Antibody Fv design against ribosomal protein bL17

An arginine on a target helix, met by acidic side chains and a tyrosine from the antibody's light chain, was the most distinctive residue of this site. The target was large ribosomal subunit protein bL17 from unclassified Elusimicrobiota. All structures and outcomes here came from computation, and none from experiment.

Target sequence: MKTFAGRKLGRPTASRMMMLRNLATSLLQHEKIITTLPRAKELSRYAEKIITAAKGEVPVTARREVSGKVLNRDVQKKLFEVLVPRYSARSGGYTQIVRTGFRTGDSAPMALIRLIP

Starting design: VH: QVQLVQSGAEVKKPGASVKVSCKASGYTSTTFYIHWVRQAPGQGLEWMGRINVALDTKKYAPRLQDRVTMTRDTSTSTVYMELSSLRSEDTAVYYCARDTYFDPGFSYWGQGTTVTVSS VL: DVVMTQSPLSLPVTLGQPASISCKSSQSLVDRYGYTDLNWFQQRPGQSPRRLIYEVSNRSSGVPDRFSGSGSGTDFTLKISRVEAEDVGVYYCMQLNPKGTTFGQGTRLEIK

Predicted complex (target, then binder):
Amino acid sequence: MKTFAGRKLGRPTASRMMMLRNLATSLLQHEKIITTLPRAKELSRYAEKIITAAKGEVPVTARREVSGKVLNRDVQKKLFEVLVPRYSARSGGYTQIVRTGFRTGDSAPMALIRLIP
Amino acid sequence: QVQLVQSGAEVKKPGASVKVSCKASGYTSTTFYIHWVRQAPGQGLEWMGRINVALDTKKYAPRLQDRVTMTRDTSTSTVYMELSSLRSEDTAVYYCARDTYFDPGFSYWGQGTTVTVSS
Amino acid sequence: DVVMTQSPLSLPVTLGQPASISCKSSQSLVDRYGYTDLNWFQQRPGQSPRRLIYEVSNRSSGVPDRFSGSGSGTDFTLKISRVEAEDVGVYYCMQLNPKGTTFGQGTRLEIK
Repeated sequence: MKTFAGRKLGRPTASRMMMLRNLATSLLQHEKIITTLPRAKELSRYAEKIITAAKGEVPVTARREVSGKVLNRDVQKKLFEVLVPRYSARSGGYTQIVRTGFRTGDSAPMALIRLIP
Repeated sequence: QVQLVQSGAEVKKPGASVKVSCKASGYTSTTFYIHWVRQAPGQGLEWMGRINVALDTKKYAPRLQDRVTMTRDTSTSTVYMELSSLRSEDTAVYYCARDTYFDPGFSYWGQGTTVTVSS
Repeated sequence: DVVMTQSPLSLPVTLGQPASISCKSSQSLVDRYGYTDLNWFQQRPGQSPRRLIYEVSNRSSGVPDRFSGSGSGTDFTLKISRVEAEDVGVYYCMQLNPKGTTFGQGTRLEIK
């Protein structure tokens, strides 16, 4: 018998991946967002992987890799048509995290994460 | 709408070089690849290589990599293919073809440029 | 390099009859995402190649529905359900991957 106690079929990973996809789509769309510091750190690596994948050698393969990570077609177009050219000479380091203090209520450490101009 | 317009026919002697241009028009994005494909008289299609126009990265067919160079001018949306040390076997029609993120797989081709290598 | 082998190389067909062209690759064309970048092109006499089919079975815009593609892995087929006079030309399969692109040898379709 399969149980879901402590392990759900993709549940912790699927939920975390959906959160990352939403945050990455928002970051690429708005070029900056405010979130908790732990989320900003994870998002930075994830978003930089997306930008690196978008710079892949074969256009259709690059689009396929990106399509599972960027949930909005217009944001996908922005990524390929605006962001890839912007970072054409840069090999990583496409994001910056700036700590912004603590959230009222639970005192969670907060950060601004943004795309480098 | 999207057009690839290539430079005119060339006649060259063995040992010379040829540089063929391919100008993209009808869309302003630089986020596409241009492939070069040649076809010797009566023969099939041979892929020569590709250039990512936005990133200026290239991949050449191994048989040609010592002699082929691809470059781009983003201000004019033009790519160039230069083949050096020409031989009679390089006589062919040279095509550029476009590969894009949202319409993949050579959906647009240039009109072809005839290059004749003769002594 | 991935070798693409077409058969037949010459295909005489009576108008209105079906035609079938085989393309075999020297290795699986399935990428790590489960996609297969196998395309079919038509080159009419004196013209540039024109894409007919992409990703095995998807018809390009403006291509008549009498053209269809099928196959998987290493074995692919282009079918024309009813050959018309305008279908005369050479047909190529092509694979696309990060290491490079290769074409089959071509199949010359003729009306007999």

H: and L: mark the antibody's heavy and light chains, each numbered sequentially, and residues without a prefix belong to the target. Each candidate was made from the working design, the best one so far, and compared with it.

Candidate 1. H:T30Y/L:Y35E changed a CDR-H1 threonine with no lasting target contact and a CDR-L1 tyrosine that lay against R64. The model rated the pair less likely to bind and gave no reliable pose. Glutamate may have been a poor substitute for a ring beside R64, despite its complementary charge, but neither change was tested alone.

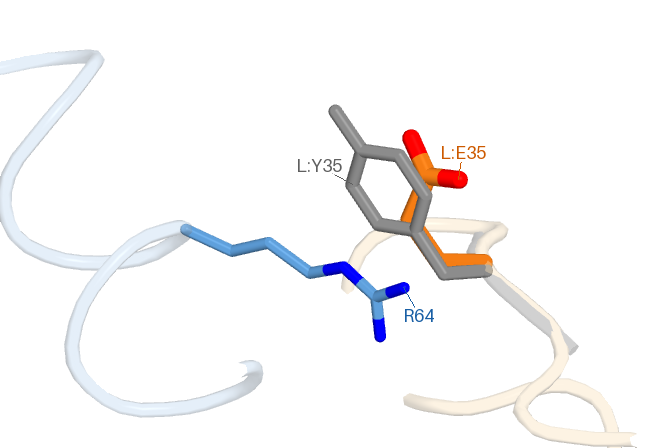
L:Y35E laid onto the earlier pose beside R64, with the old side chain gray, the new one orange and the target blue. Only one of the repeated predictions is pictured each time, with dashes for its possible hydrogen bonds; the description keeps to bonds found in a majority of the models.

Candidate 2. H:R50L replaced a CDR-H2 arginine that only grazed E57 and V58. The predicted chance of binding stayed about the same. Leucine reached P59 and H:S29 met E81, among other gains, while H:Y33 lost its hydrogen bond to the E57 backbone and L:P98 left V58. These shifts may have cancelled out, and the change was not kept.

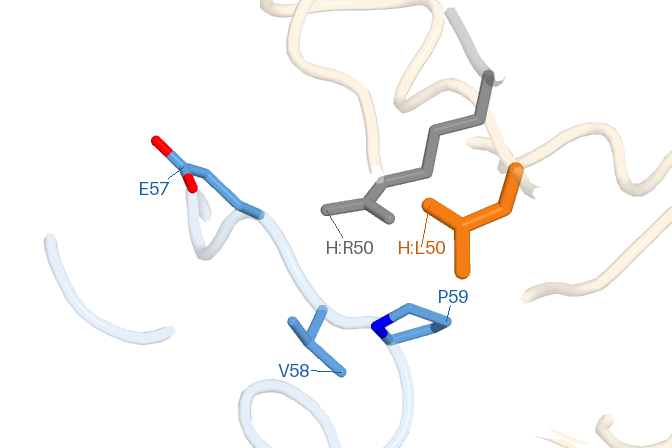
H:R50L with E57, V58 and P59.

Candidate 3. H:F102W enlarged the CDR-H3 ring that rested against R63, Q76, K77 and F80. By the model, binding was about as likely as before, so phenylalanine stayed. Tryptophan touched the same residues, and H:Y101 added packing against R63. The smaller ring apparently covered this patch well enough.

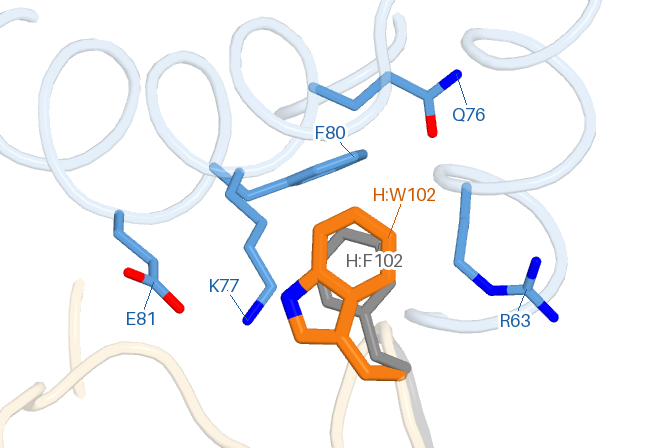
H:F102W among R63, Q76, K77, F80 and E81.

Candidate 4. L:E55Q removed the charge from a CDR-L2 glutamate that formed a salt bridge with R64. This made no clear difference to predicted binding and was not adopted. Glutamine hardly reached R64, and L:Y33 lost its packing against E65. The bridge was perhaps dispensable because L:D31 and L:D37 still paired with the arginine.

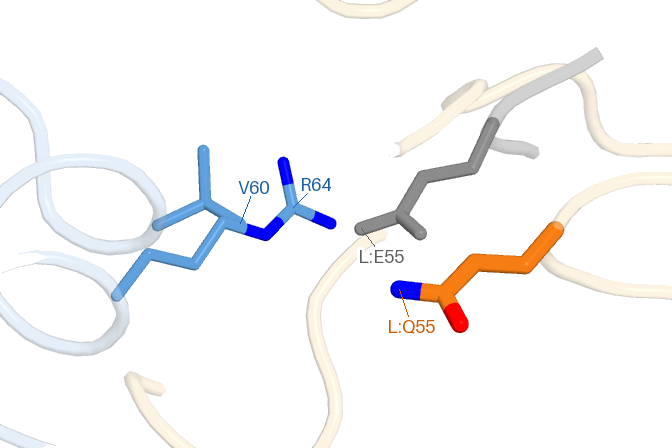
L:E55Q beside V60 and R64.

Candidate 5. H:Y33H altered a CDR-H1 tyrosine that hydrogen-bonded to the backbone of G56 and E57 and lay along E57, V58 and P59. The model found it about equally likely to bind, and the working design was unchanged. Histidine kept only the E57 bond and the P59 contact, while H:N52 gained a bond to the E57 backbone and H:S29 met E81. Tyrosine's wider reach thus seemed replaceable.

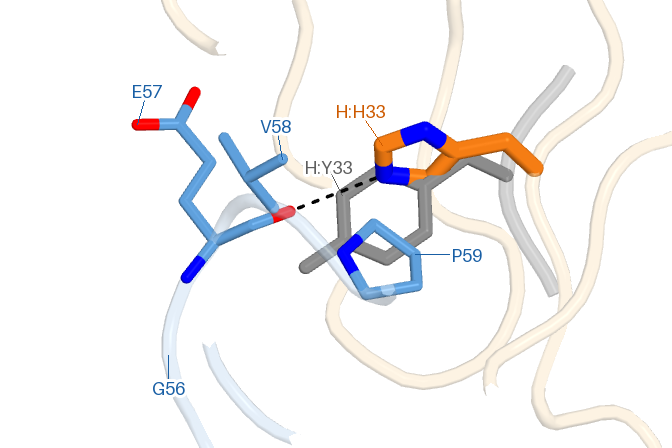
H:Y33H with G56, E57, V58 and P59.

Candidate 6. H:Y101R/L:L96E put charges into CDR-H3 and CDR-L3. The tyrosine had sat against P59, A62 and F80, with its backbone hydrogen-bonded to R63, and the leucine had brushed V60. Binding became less likely in the model. No dependable pose emerged, but placing charges against these nonpolar residues was a plausible cost.

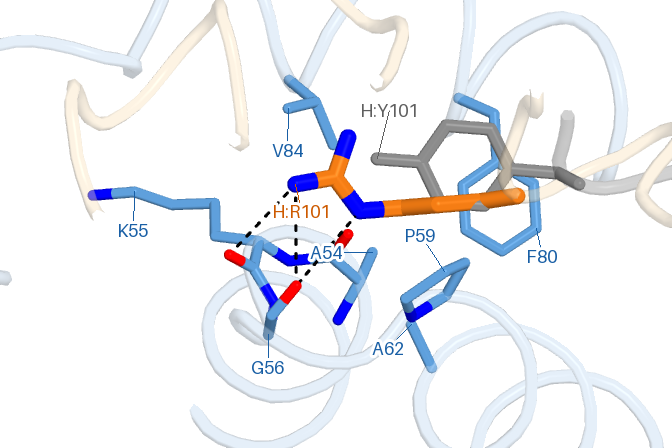
H:Y101R with nearby residues including P59, A62 and F80.

Candidate 7. H:L55A/L:D37E shortened a CDR-H2 leucine that contacted K55, V84 and S88, and lengthened a CDR-L1 aspartate paired with R64. This candidate was predicted to be less likely to bind, and its placement was uncertain. Lost nonpolar contact, a displaced carboxylate or both could have been responsible.

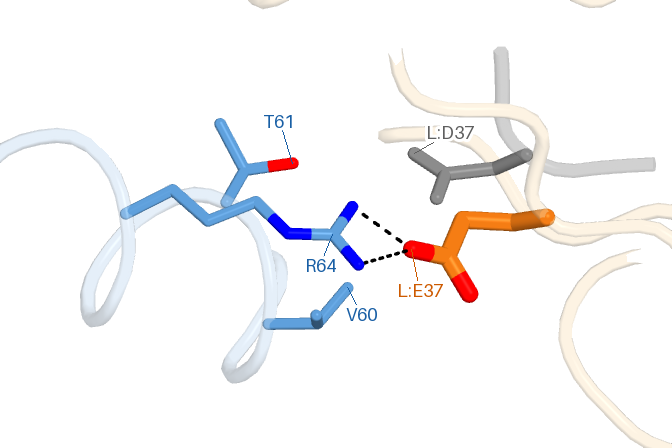
L:D37E near V60, T61 and R64.

Candidate 8. H:T31I/H:R50N changed the CDR-H1 threonine lying against F80, E81 and P85, along with the arginine at the edge of E57 and V58. The modelled likelihood of binding fell, with no trustworthy pose to inspect. Leucine had been tolerated in place of H:R50, which cast suspicion on the bulkier H:I31, although asparagine need not have behaved like leucine.

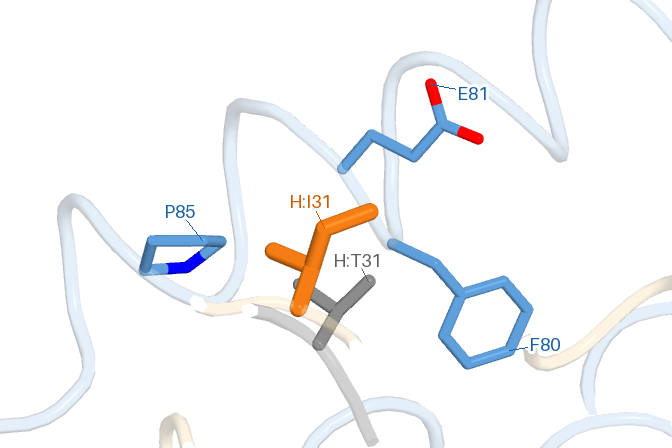
H:T31I beside F80, E81 and P85.

Candidate 9. L:Y33F took the hydroxyl from a CDR-L1 tyrosine that touched T61 and E65 and hydrogen-bonded to the latter. The model judged it more likely to bind, and it became the working design. Phenylalanine lay against R64 and E65. Without the hydrogen bond, the ring may have been free to settle along the hydrocarbon parts of those side chains.

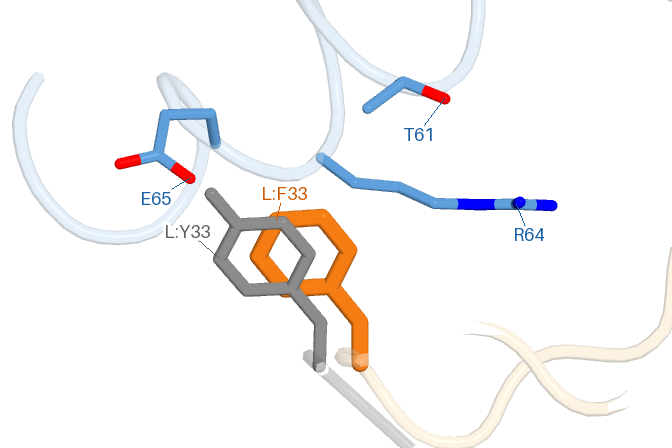
L:Y33F with T61, R64 and E65.

Candidate 10. H:T31Q/L:Y35L replaced the threonine, now touching F80 and E81, and the tyrosine against R64. The result was far less likely to bind, by the model, and could not be placed with confidence. Both positions had figured in earlier unfavorable pairs, which suggested limited room at H:T31, a need for the L:Y35 ring, or both.

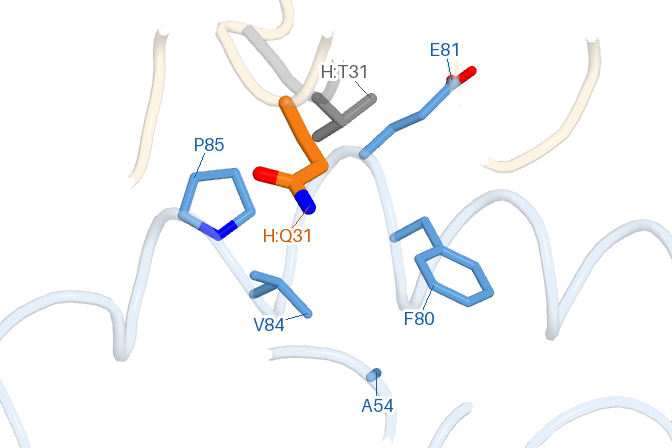
H:T31Q with A54, F80, E81, V84 and P85.

Candidate 11. H:T31A/L:R32K trimmed the same threonine beside F80 and E81 and exchanged the CDR-L1 arginine that formed a salt bridge with E65. Predicted binding became more likely, and both changes were carried forward. Alanine touched only E81, and lysine made marginal contact with E65. These thinner contacts did not explain the gain, and neither change could be credited alone.

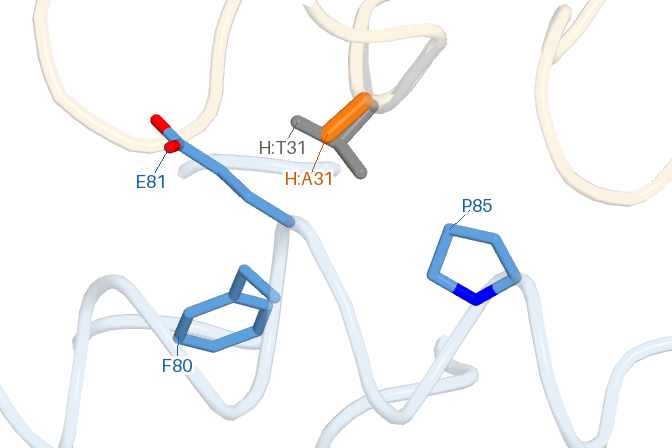
H:T31A beside F80, E81 and P85.

Candidate 12. H:Y33L/H:T100S changed the tyrosine that now bonded to the E57 backbone and rested on P59, plus a CDR-H3 threonine with no stable target contact. The pair was more likely to bind in the model and joined the working design. Leucine kept the P59 contact without the hydrogen bond, and serine just reached P59. Less bulk around this proline may have helped, through either change.

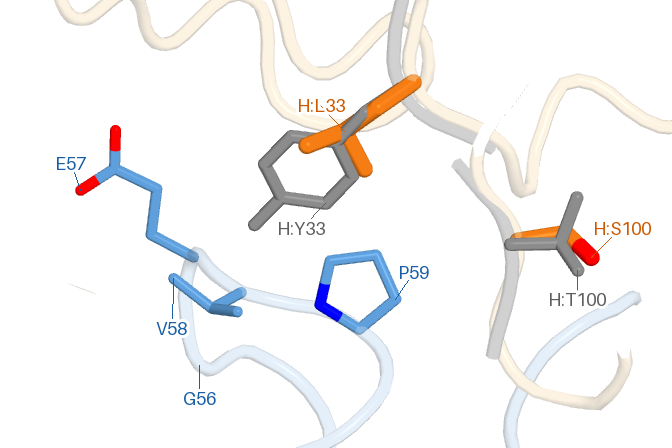
H:Y33L/H:T100S with G56, E57, V58 and P59.

Candidate 13. H:L33A cut the leucine on P59 back to a methyl side chain. The model rated this far more likely to bind, making it the working design. Alanine still touched P59, and H:Y101 regained contact with A62. A small nonpolar residue probably let the neighboring CDR-H3 seat more closely, whereas histidine had still been a bulky ring.

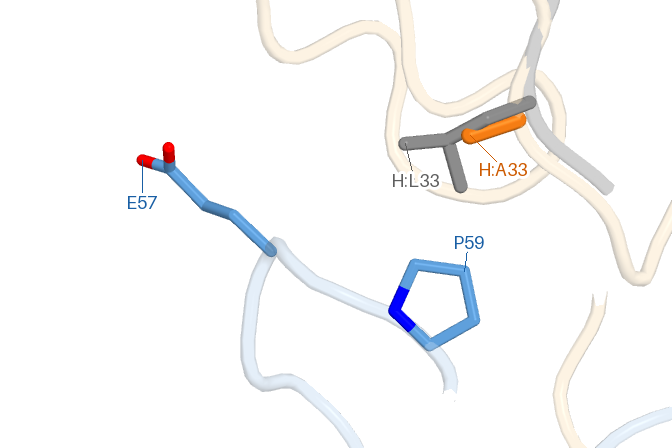
H:L33A beside E57 and P59.

Candidate 14. H:Y101D put a short acid in place of the ring against P59, A62 and F80. The computed chance of binding dropped sharply. Aspartate touched P59 and R63 and kept the backbone bond to R63, but it lost A62 and F80, and H:F102 also came away from F80. The tyrosine side chain therefore seemed to support the packing of both CDR-H3 rings.

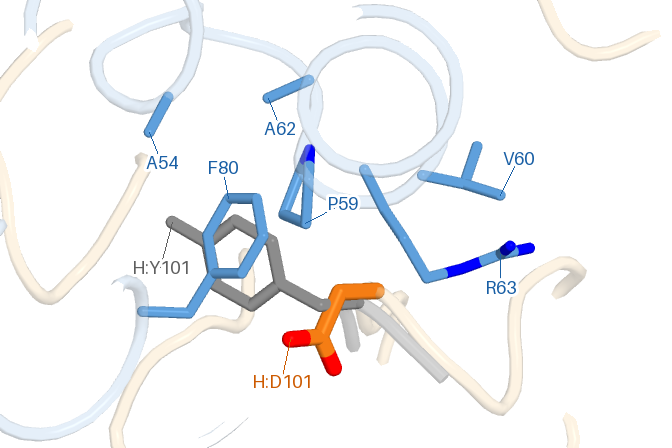
H:Y101D with nearby residues including P59, A62, R63 and F80.

Candidate 15. H:A31K placed a long, positive side chain where alanine touched E81. By the model, it was less likely to bind. Lysine contacted E81 and P85 but formed no salt bridge. Confining a flexible, charged residue may have cost more than the added contact returned, consistent with the earlier pairs that enlarged this position.

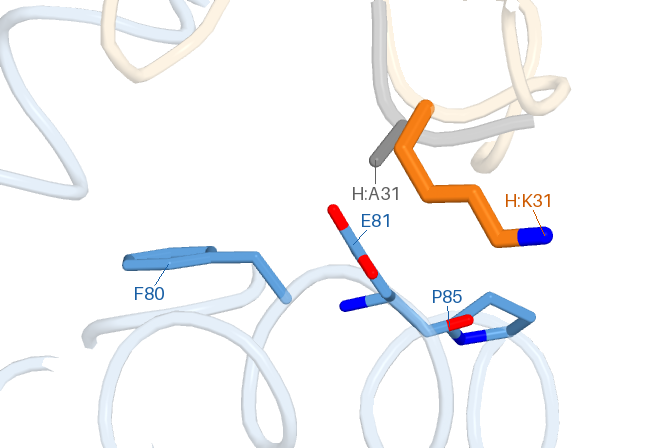
H:A31K beside F80, E81 and P85.

Candidate 16. H:D99W/L:P98N replaced a CDR-H3 aspartate that skimmed P59 and a CDR-L3 proline resting on V58. Binding was predicted to be far less likely. Tryptophan spread over V58, P59 and V60, and asparagine still met V58, so the contacts alone did not account for the loss. Crowding near P59 or altered loop shapes were possible causes.

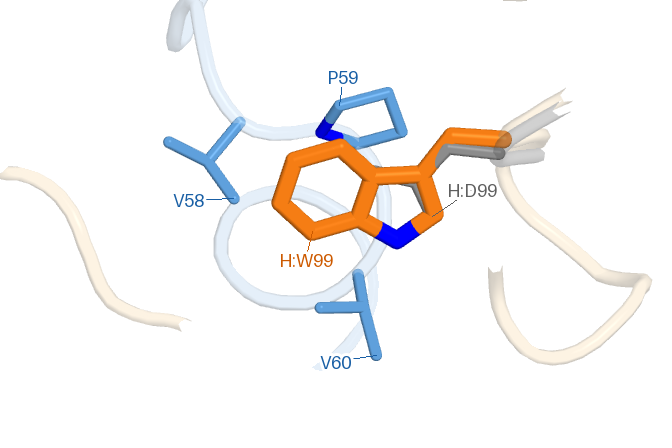
H:D99W with V58, P59 and V60.

The best design overall was candidate 13, which carried H:T31A/H:Y33A/H:T100S/L:R32K/L:Y33F and was far more likely to bind than the start, by the model. Its interface was predicted with confidence and included salt bridges from H:R50 to E57 and from L:K32 to E65.

Final design: VH: QVQLVQSGAEVKKPGASVKVSCKASGYTSTAFAIHWVRQAPGQGLEWMGRINVALDTKKYAPRLQDRVTMTRDTSTSTVYMELSSLRSEDTAVYYCARDSYFDPGFSYWGQGTTVTVSS VL: DVVMTQSPLSLPVTLGQPASISCKSSQSLVDKFGYTDLNWFQQRPGQSPRRLIYEVSNRSSGVPDRFSGSGSGTDFTLKISRVEAEDVGVYYCMQLNPKGTTFGQGTRLEIK

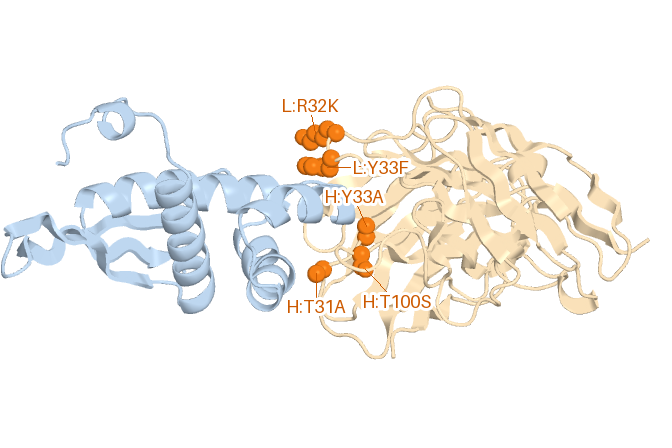
The final complex, with the target pale blue, the antibody pale orange and side chains that differ from the start as orange spheres.

The predictions favored an aromatic CDR-H3 center, with H:Y101 against P59, A62 and F80 and either phenylalanine or tryptophan at H:102. Beside it they favored small side chains, most clearly alanine at H:33 and more tentatively alanine at H:31. Around R64, the preferred design had phenylalanine at L:33 and retained L:Y35 and the acids L:D31, L:D37 and L:E55, though the last tolerated glutamine. A basic residue at L:32 faced E65, and the nonpolar H:L55 covered V84. Support for keeping H:L55, L:Y35 and L:D37 came only from paired changes. The model disfavored charge at H:101, long side chains at H:31 and, probably, added bulk around P59.